Student: The target is nitrogen regulatory protein P-II: MIRKRINPKEEKMKLLIVTVVEEFEKEILRLFKEAGIESYSGSDIDGYKNATSTLRTSSWFPSEKGGVESSMFFSFTEDGNIDALFKLIEAFNQNLDTNNPIKAVVVPIERSI

The starting binder is: SESAKMTPEETMAMLDAYADRAVEEVIKMFNDGEKEGKKIVMSPAEKQALKKRMLPGMARDFKKKMSN

Folding the sequences together gives this model.
């Protein structure tokens, strides 16, 4: 079996996953743009067009916030954009007066054991 | 010659593996800092359901990024 060569663009990308309560959906979309993240899943076009088409997570992730819906966004993007976004998220979360921070995680593409 | 391009089936298999890992990372993200009695535990069926919800969007974004 011949192992397929991975596209160099694929090797530089990581999977970014962000969750946000419905109240902050417009905010995270603004932060994506500021971080240079122009494409993400959870909308039906390039960029955000219809919030009702985003992945809703309230049924899988119980909340002490009285059942507030959260949206989940996905983007394959590069470390530079991720670093910029994380700075923006941290600044946003530091100014929150609620217990509903924007959460994010990066899933590495590289195999590790 | 040019590098072999992944078939749609091979691409979805790779994305399927990323989705498995992503489900686990999302659970860990939500459990970070939670008390043991409040941590989310998902059955295999619940993880599969979440994964099936995540895959279409992941695939759409991946294909868009690779076509540019």
């Amino acid at each position: 079996m011949i192992r397929k060569r991975i596209n160099p663009k694929e090797e530089k990308m990581k999977l970014l996953i962000v969750t946000v309560v419905e109240e902050f959906e417009k905010e995270i979309l603004r932060l994506f743009k500021e971080a240079g993240i122009e494409s993400y899943s959870g909308s039906d076009i390039d960029g955000y067009k219809n919030a009702t088409s985003t992945l809703r997570t309230s049924s899988w992730f119980p909340s002490e916030k009285g059942g507030v819906e959260s949206s989940m966004f996905f983007s394959f993007t590069e470390d530079g954009n991720i670093d910029a976004l994380f700075k923006l998220i941290e600044a946003f979360n530091q100014n929150l007066d609620t217990n509903n921070p924007i959460k994010a995680v990066v899933v590495p593409i590289e195999r590790s054991i | 010659s040019e590098s072999a391009k992944m078939t749609p089936e091979e691409t979805m298999a790779m994305l399927d593996a990323y989705a498995d890992r992503a489900v686990e990372e999302v659970i860990k993200m939500f459990n970070d800092g939670e008390k043991e009695g409040k941590k989310i535990v998902m059955s295999p069926a619940e993880k599969q359901a979440l994964k099936k919800r995540m895959l279409p969007g992941m695939a759409r974004d991946f294909k868009k990024k690779m076509s540019n």

Tutor: All structures and binding effects here are computed predictions, not measurements.

Student: Suppose R21I+M54F+D61Q were introduced into the binder. What would happen to binding?

Tutor: Arg21 in helix 1 touches target Val107. In helix 2, Met54 meets target Met72 and Phe74, while Asp61 hydrogen-bonds to target Ser39 and nearby backbone. Binding would probably weaken greatly. Ile21 and Phe54 keep those partners, but Gln61 loses the bonds to target Tyr40 and Phe76, and the binder shifts, perhaps to fit larger side chains.

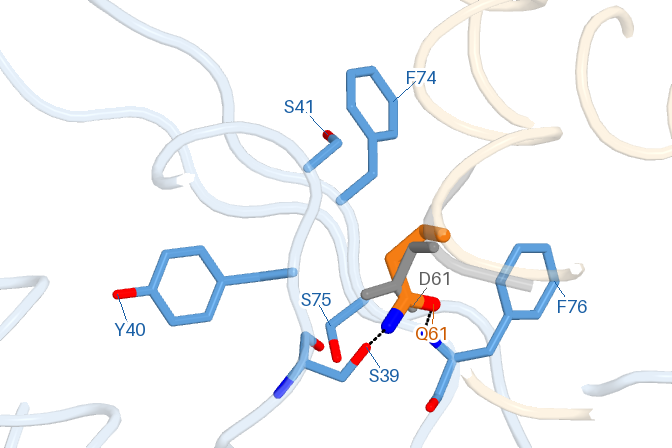
D61Q, with the old side chain gray, the new orange, and target residues including Ser39, Tyr40 and Phe76 blue. The close-ups each come from a single predicted structure, whose polar contacts are dashed; the text goes by what most predictions agree on, which may be fewer bonds.

Student: Should I expect F30D+M58E+F62Y to leave binding intact, or change it?

Tutor: Binder Phe30 touches target Thr19 and Phe61, while binder Met58 and Phe62 share target Phe76. Expect a change, much for the worse. The binder has no reliable placement, plausibly because two acids replace side chains on greasy surfaces.

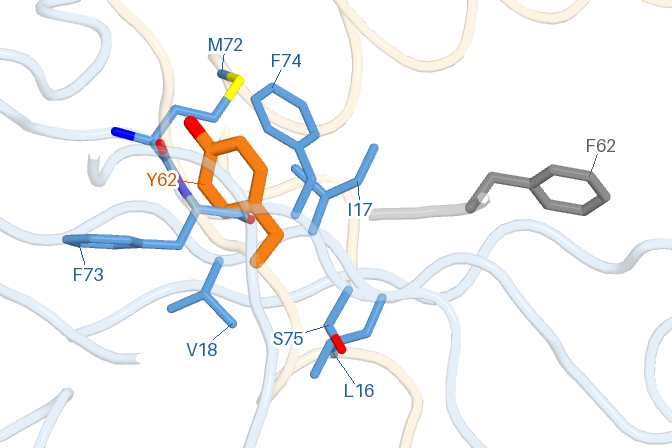
F62Y, overlaid on the parent's pose, with target Met72, Phe73 and Phe74.

Student: So if I introduce K5F+Y18K, does binding go down?

Tutor: Binder loop residue Lys5 has no lasting partner, and Tyr18 in helix 1 lies against target Phe76 and Ile109. Yes, predicted binding drops sharply, with no dependable pose. Lysine may suit that hydrophobic patch poorly, though K5F could contribute.

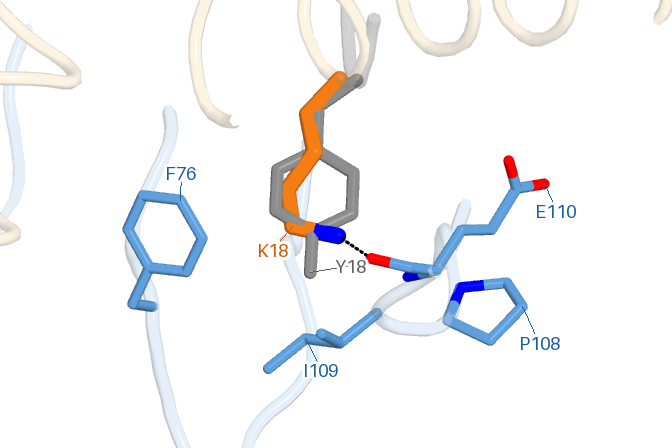
Y18K beside target Phe76 and Ile109.

Student: Suppose I try Y18D+G57A. What happens?

Tutor: This replaces the same tyrosine, plus Gly57 in helix 2, which grazes target Ser41. Binding would likely improve. Asp18 touches target Ile109 and hydrogen-bonds to the Glu110 backbone, while Ala57 rests against target Ser41 and Phe74. Either could explain the gain. This becomes the parent sequence.

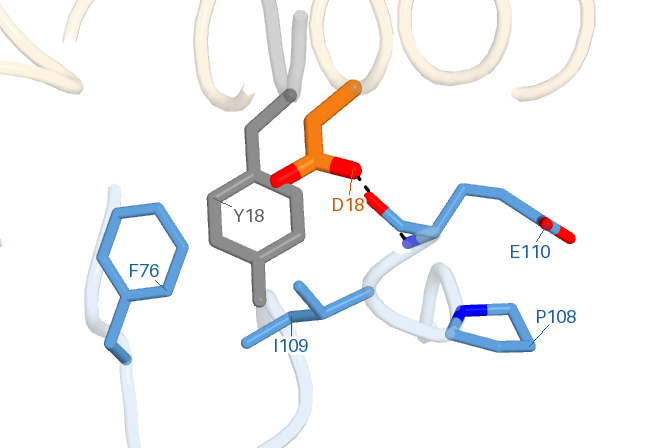
Y18D beside target Ile109 and Glu110.

Student: Should I expect K5L+M29Y+D61F to leave binding intact?

Tutor: Binder Lys5 is free, Met29 in helix 1 nestles against target Thr19 and Lys103 through Val105, and binder Asp61 bonds to target Ser39. Expect a large change for the worse. No convincing pose emerges, possibly because the rings need too much room.

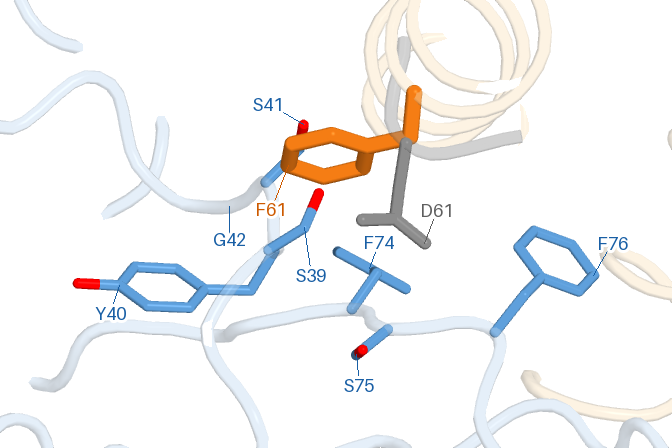
D61F, overlaid on the parent's pose, near target Ser39, Tyr40 and Phe76.

Student: So with E46V+M58L, does binding go down?

Tutor: In helix 2, Glu46 has no regular partner, while Met58 contacts target Leu15, Phe74 and Phe76. Yes, it is predicted to drop steeply, leaving the placement uncertain. Leucine is also hydrophobic, but its branch may not fit where flexible methionine does.

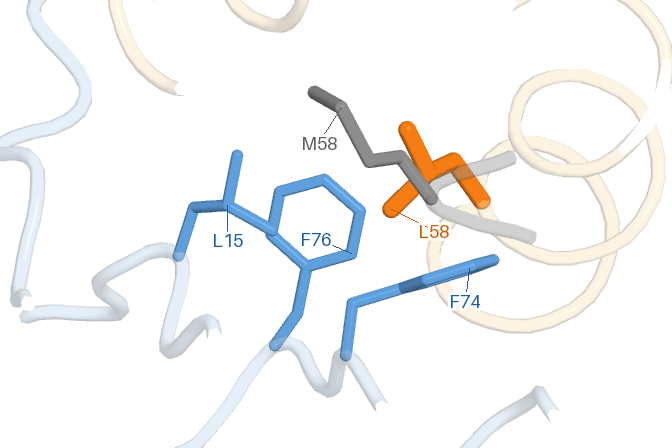
M58L beside target Leu15, Phe74 and Phe76.

Student: Suppose F30Y+R53K+A57R were introduced. What would happen?

Tutor: Binder Phe30 touches target Thr19, Thr57 and Phe61. In helix 2, Arg53 meets target Leu55, and Ala57 meets target Ser41 and Phe74. Binding would probably weaken greatly. Tyr30 bonds to target Thr19 and Lys53 reaches target Trp60, but the binder moves and loses hydrogen bonds further along helix 2. Bulky Arg57 may displace it.

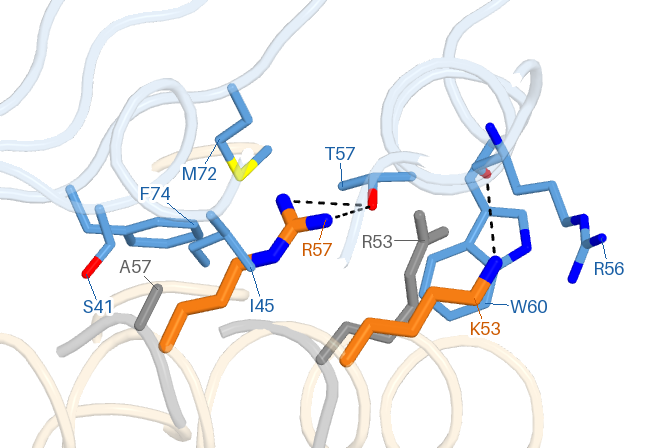
A57R+R53K near target Ser41, Trp60 and Phe74.

Student: Should I expect D18R+E34Q+M58L to change binding?

Tutor: Binder Asp18 bonds to target Glu110's backbone, binder Glu34 sits free in a loop, and Met58 covers the target's Phe74 patch. Yes, much for the worse in the prediction, with no trustworthy pose. M58L is again a suspect, as is a positive charge at position 18.

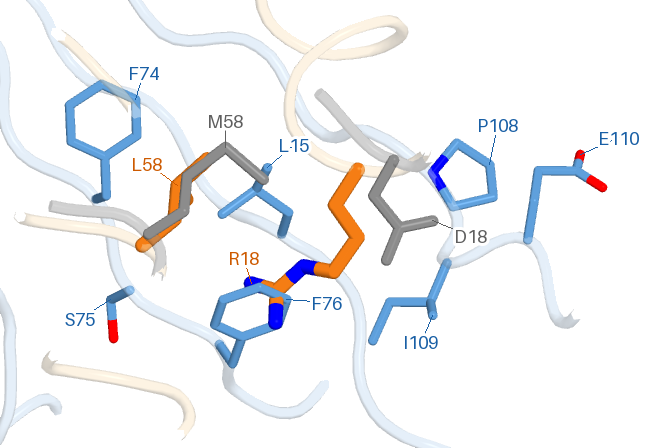
D18R+M58L, overlaid on the parent's pose, near target Leu15, Phe76 and Ile109.

Student: So if I introduce S3Y+D18L+A57G, does binding go down?

Tutor: Binder loop residue Ser3 is unengaged, Asp18 touches target Ile109, and Ala57 touches target Ser41 and Phe74. No, predicted binding goes up. Tyr3 reaches target Met13, Ile109 and Arg111, and Leu18 settles among target Leu15, Phe76, Val107 and Ile109. Gly57 only skims the surface, so added hydrophobic contact probably outweighs the lost methyl. This is now the parent sequence.

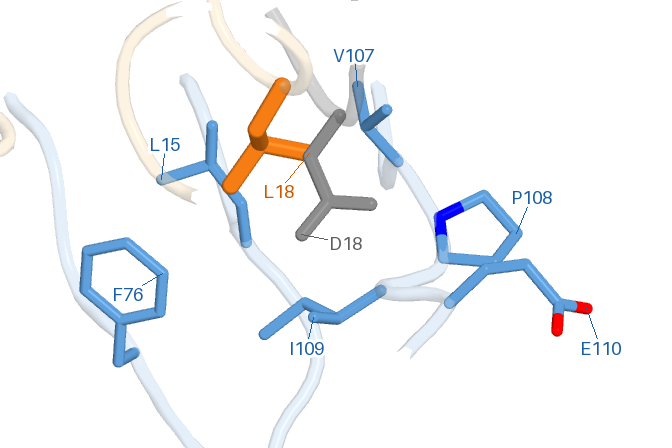
D18L with target Leu15, Phe76, Val107 and Ile109.

Student: Suppose I add K5E+G57N+M58Y. What happens to binding?

Tutor: Binder Lys5 is free, Gly57 brushes target Ser41 through Ser43, and Met58 touches target Leu15 and Phe74. It would probably weaken. Asn57 meets target Phe74 and Tyr58 adds target Phe76, but binder Tyr3 loses target Met13, and binder Asp61 trades its bond to target Ser39 for one to Ser41. Extra bulk may disturb the fit.

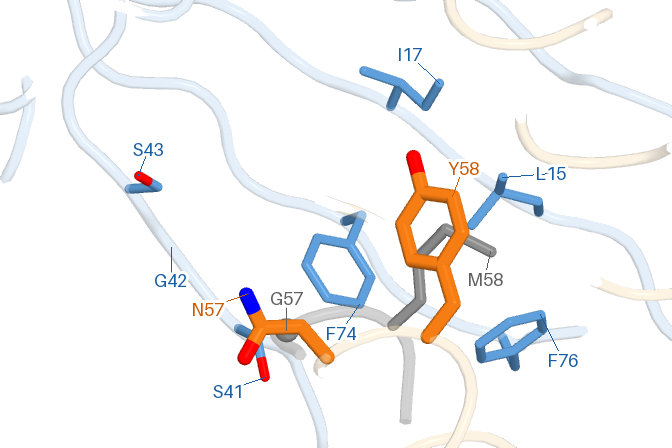
M58Y+G57N near target Leu15, Phe74 and Phe76.

Student: Should I expect M29W+R53F+R60Q to leave binding intact?

Tutor: Binder Met29 lies against target Thr19 and Val105. In helix 2, Arg53 forms a salt bridge with target Asp44, and Arg60 bonds to the backbone of target Gly42 and Ile45. Expect far weaker binding. The pose changes, Trp29 loses target Thr19, and those arginine bonds vanish, any of which could matter.

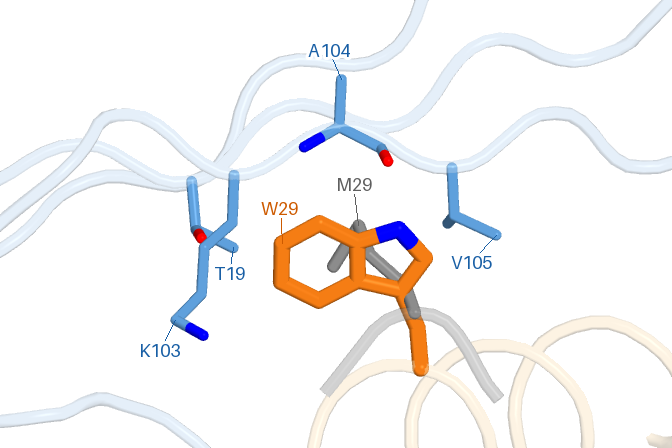
M29W beside target Thr19, Lys103, Ala104 and Val105.

Student: So with E25A+F30L+D61A, does binding go down?

Tutor: In helix 1, Glu25 touches target Val105 and Val107, and Phe30 touches target Thr19, Phe61 and Lys103. Binder Asp61 hydrogen-bonds around target Ser39. No, predicted binding rises. Ala25 keeps target Val105, Leu30 keeps target Phe61, and Ala61 sits against target Tyr40, Phe74 and Phe76. Binder Lys65 gains a salt bridge to target Glu78. Stripping water from acids is costly, so removing them near nonpolar residues may repay the lost bonds. This becomes the parent sequence.

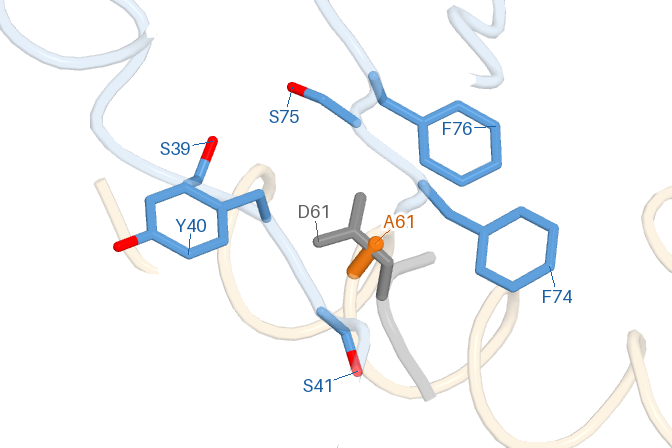
D61A beside target Tyr40, Phe74 and Phe76.

Student: Suppose L18Y+M29L+R53V were introduced. What then?

Tutor: Binder Leu18 occupies the target's Leu15 and Phe76 patch, Met29 reaches target Thr19, and Arg53 lies along target Leu55 and Trp60. Binding would likely weaken greatly. All these contacts go, although Tyr18 bonds to the backbone of target Ile109 and Glu110, and Val53 finds target Tyr48. The new contacts apparently cannot replace the lost packing.

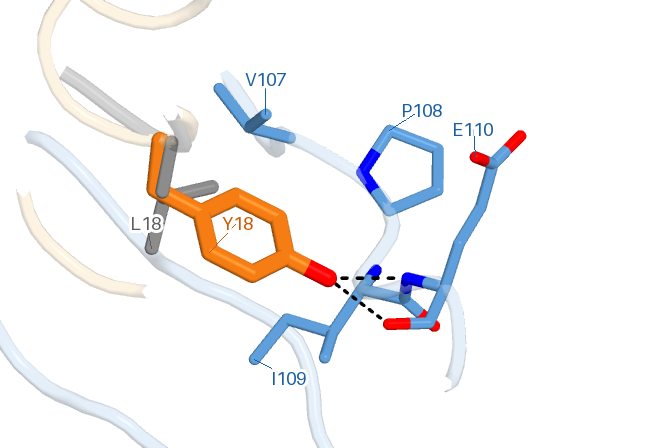
L18Y, with the parent overlaid on the new pose, near target Val107 through Glu110.

Student: Should I expect M12E+L30H+K65R to leave binding intact, or change it?

Tutor: Met12 in helix 1 has no stable contact, binder Leu30 meets target Phe61, and Lys65 in helix 2 engages target Met13, Phe76 and Glu78. Expect it to stay about the same. Glu12 remains free, while His30 and Arg65 retain those partners, which may explain the tolerance. The parent sequence stays.

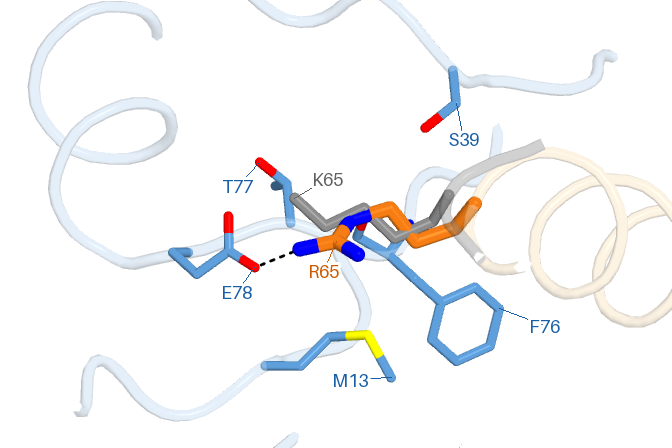
K65R beside target Met13, Phe76 and Glu78.

Student: So if I introduce M58R+A61Y, does binding go down?

Tutor: Binder Met58 touches target Leu15 and Phe74, and Ala61 faces target Tyr40, Phe74 and Phe76. Yes, modelled binding drops heavily, without a credible pose. A charge and a large ring probably fit this nonpolar surface badly.

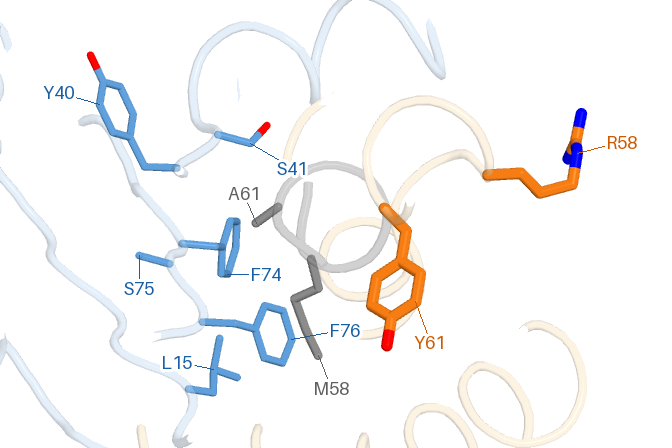
A61Y+M58R, overlaid on the parent's pose, near target Leu15, Tyr40 and Phe74.

Student: Suppose I try L18Y+R21K+K64A. What happens?

Tutor: Binder Leu18 sits in its hydrophobic patch, Arg21 contacts target Val107 and Pro108, and Lys64 in helix 2 bonds to target Tyr40's backbone. Binding would probably weaken. Tyr18 and Lys21 both engage target Glu110, and Ala64 touches target Ser39. However, Tyr18 gives up target Leu15, Phe76 and Val107, a plausible cost.

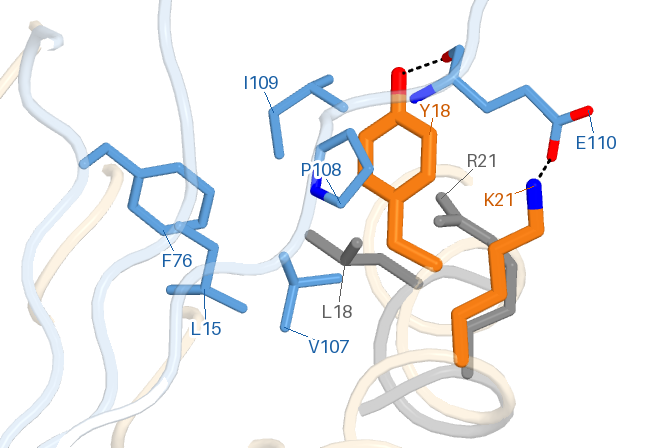
L18Y+R21K near target Phe76, Val107 and Glu110.

Student: Which design ranks best overall?

Tutor: The one carrying S3Y+Y18L+E25A+F30L+D61A, predicted to bind far better than the start: SEYAKMTPEETMAMLDALADRAVEAVIKMLNDGEKEGKKIVMSPAEKQALKKRMLPGMARAFKKKMSN

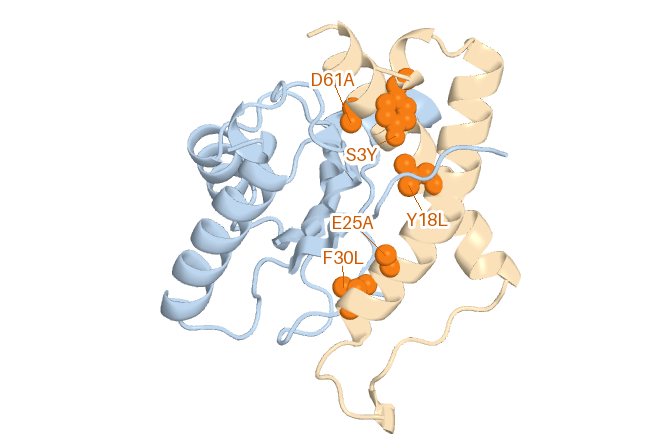
The final complex, with the target pale blue, the binder pale orange, and side chains differing from the start as orange spheres.

Student: What does this target want from a binder?

Tutor: The predictions favor two helices covering its hydrophobic strands with modestly sized side chains. Every design combines mutations, so individual preferences are inferences.

On helix 1, they favor leucine at 18 against target Leu15, Phe76, Val107 and Ile109, alanine at 25, and methionine at 29 reaching target Thr19. Position 30 accepts leucine or histidine. Tyrosine at loop position 3 may extend the interface.

On helix 2, they favor arginine at 53 against target Trp60, glycine or alanine at 57, methionines at 54 and 58 around target Phe74, alanine at 61, and a positive charge at 65 facing target Glu78.

They argue against large side chains at binder positions 57 and 61, positive charge at 18, and replacing Met29 or Met58, even with leucine.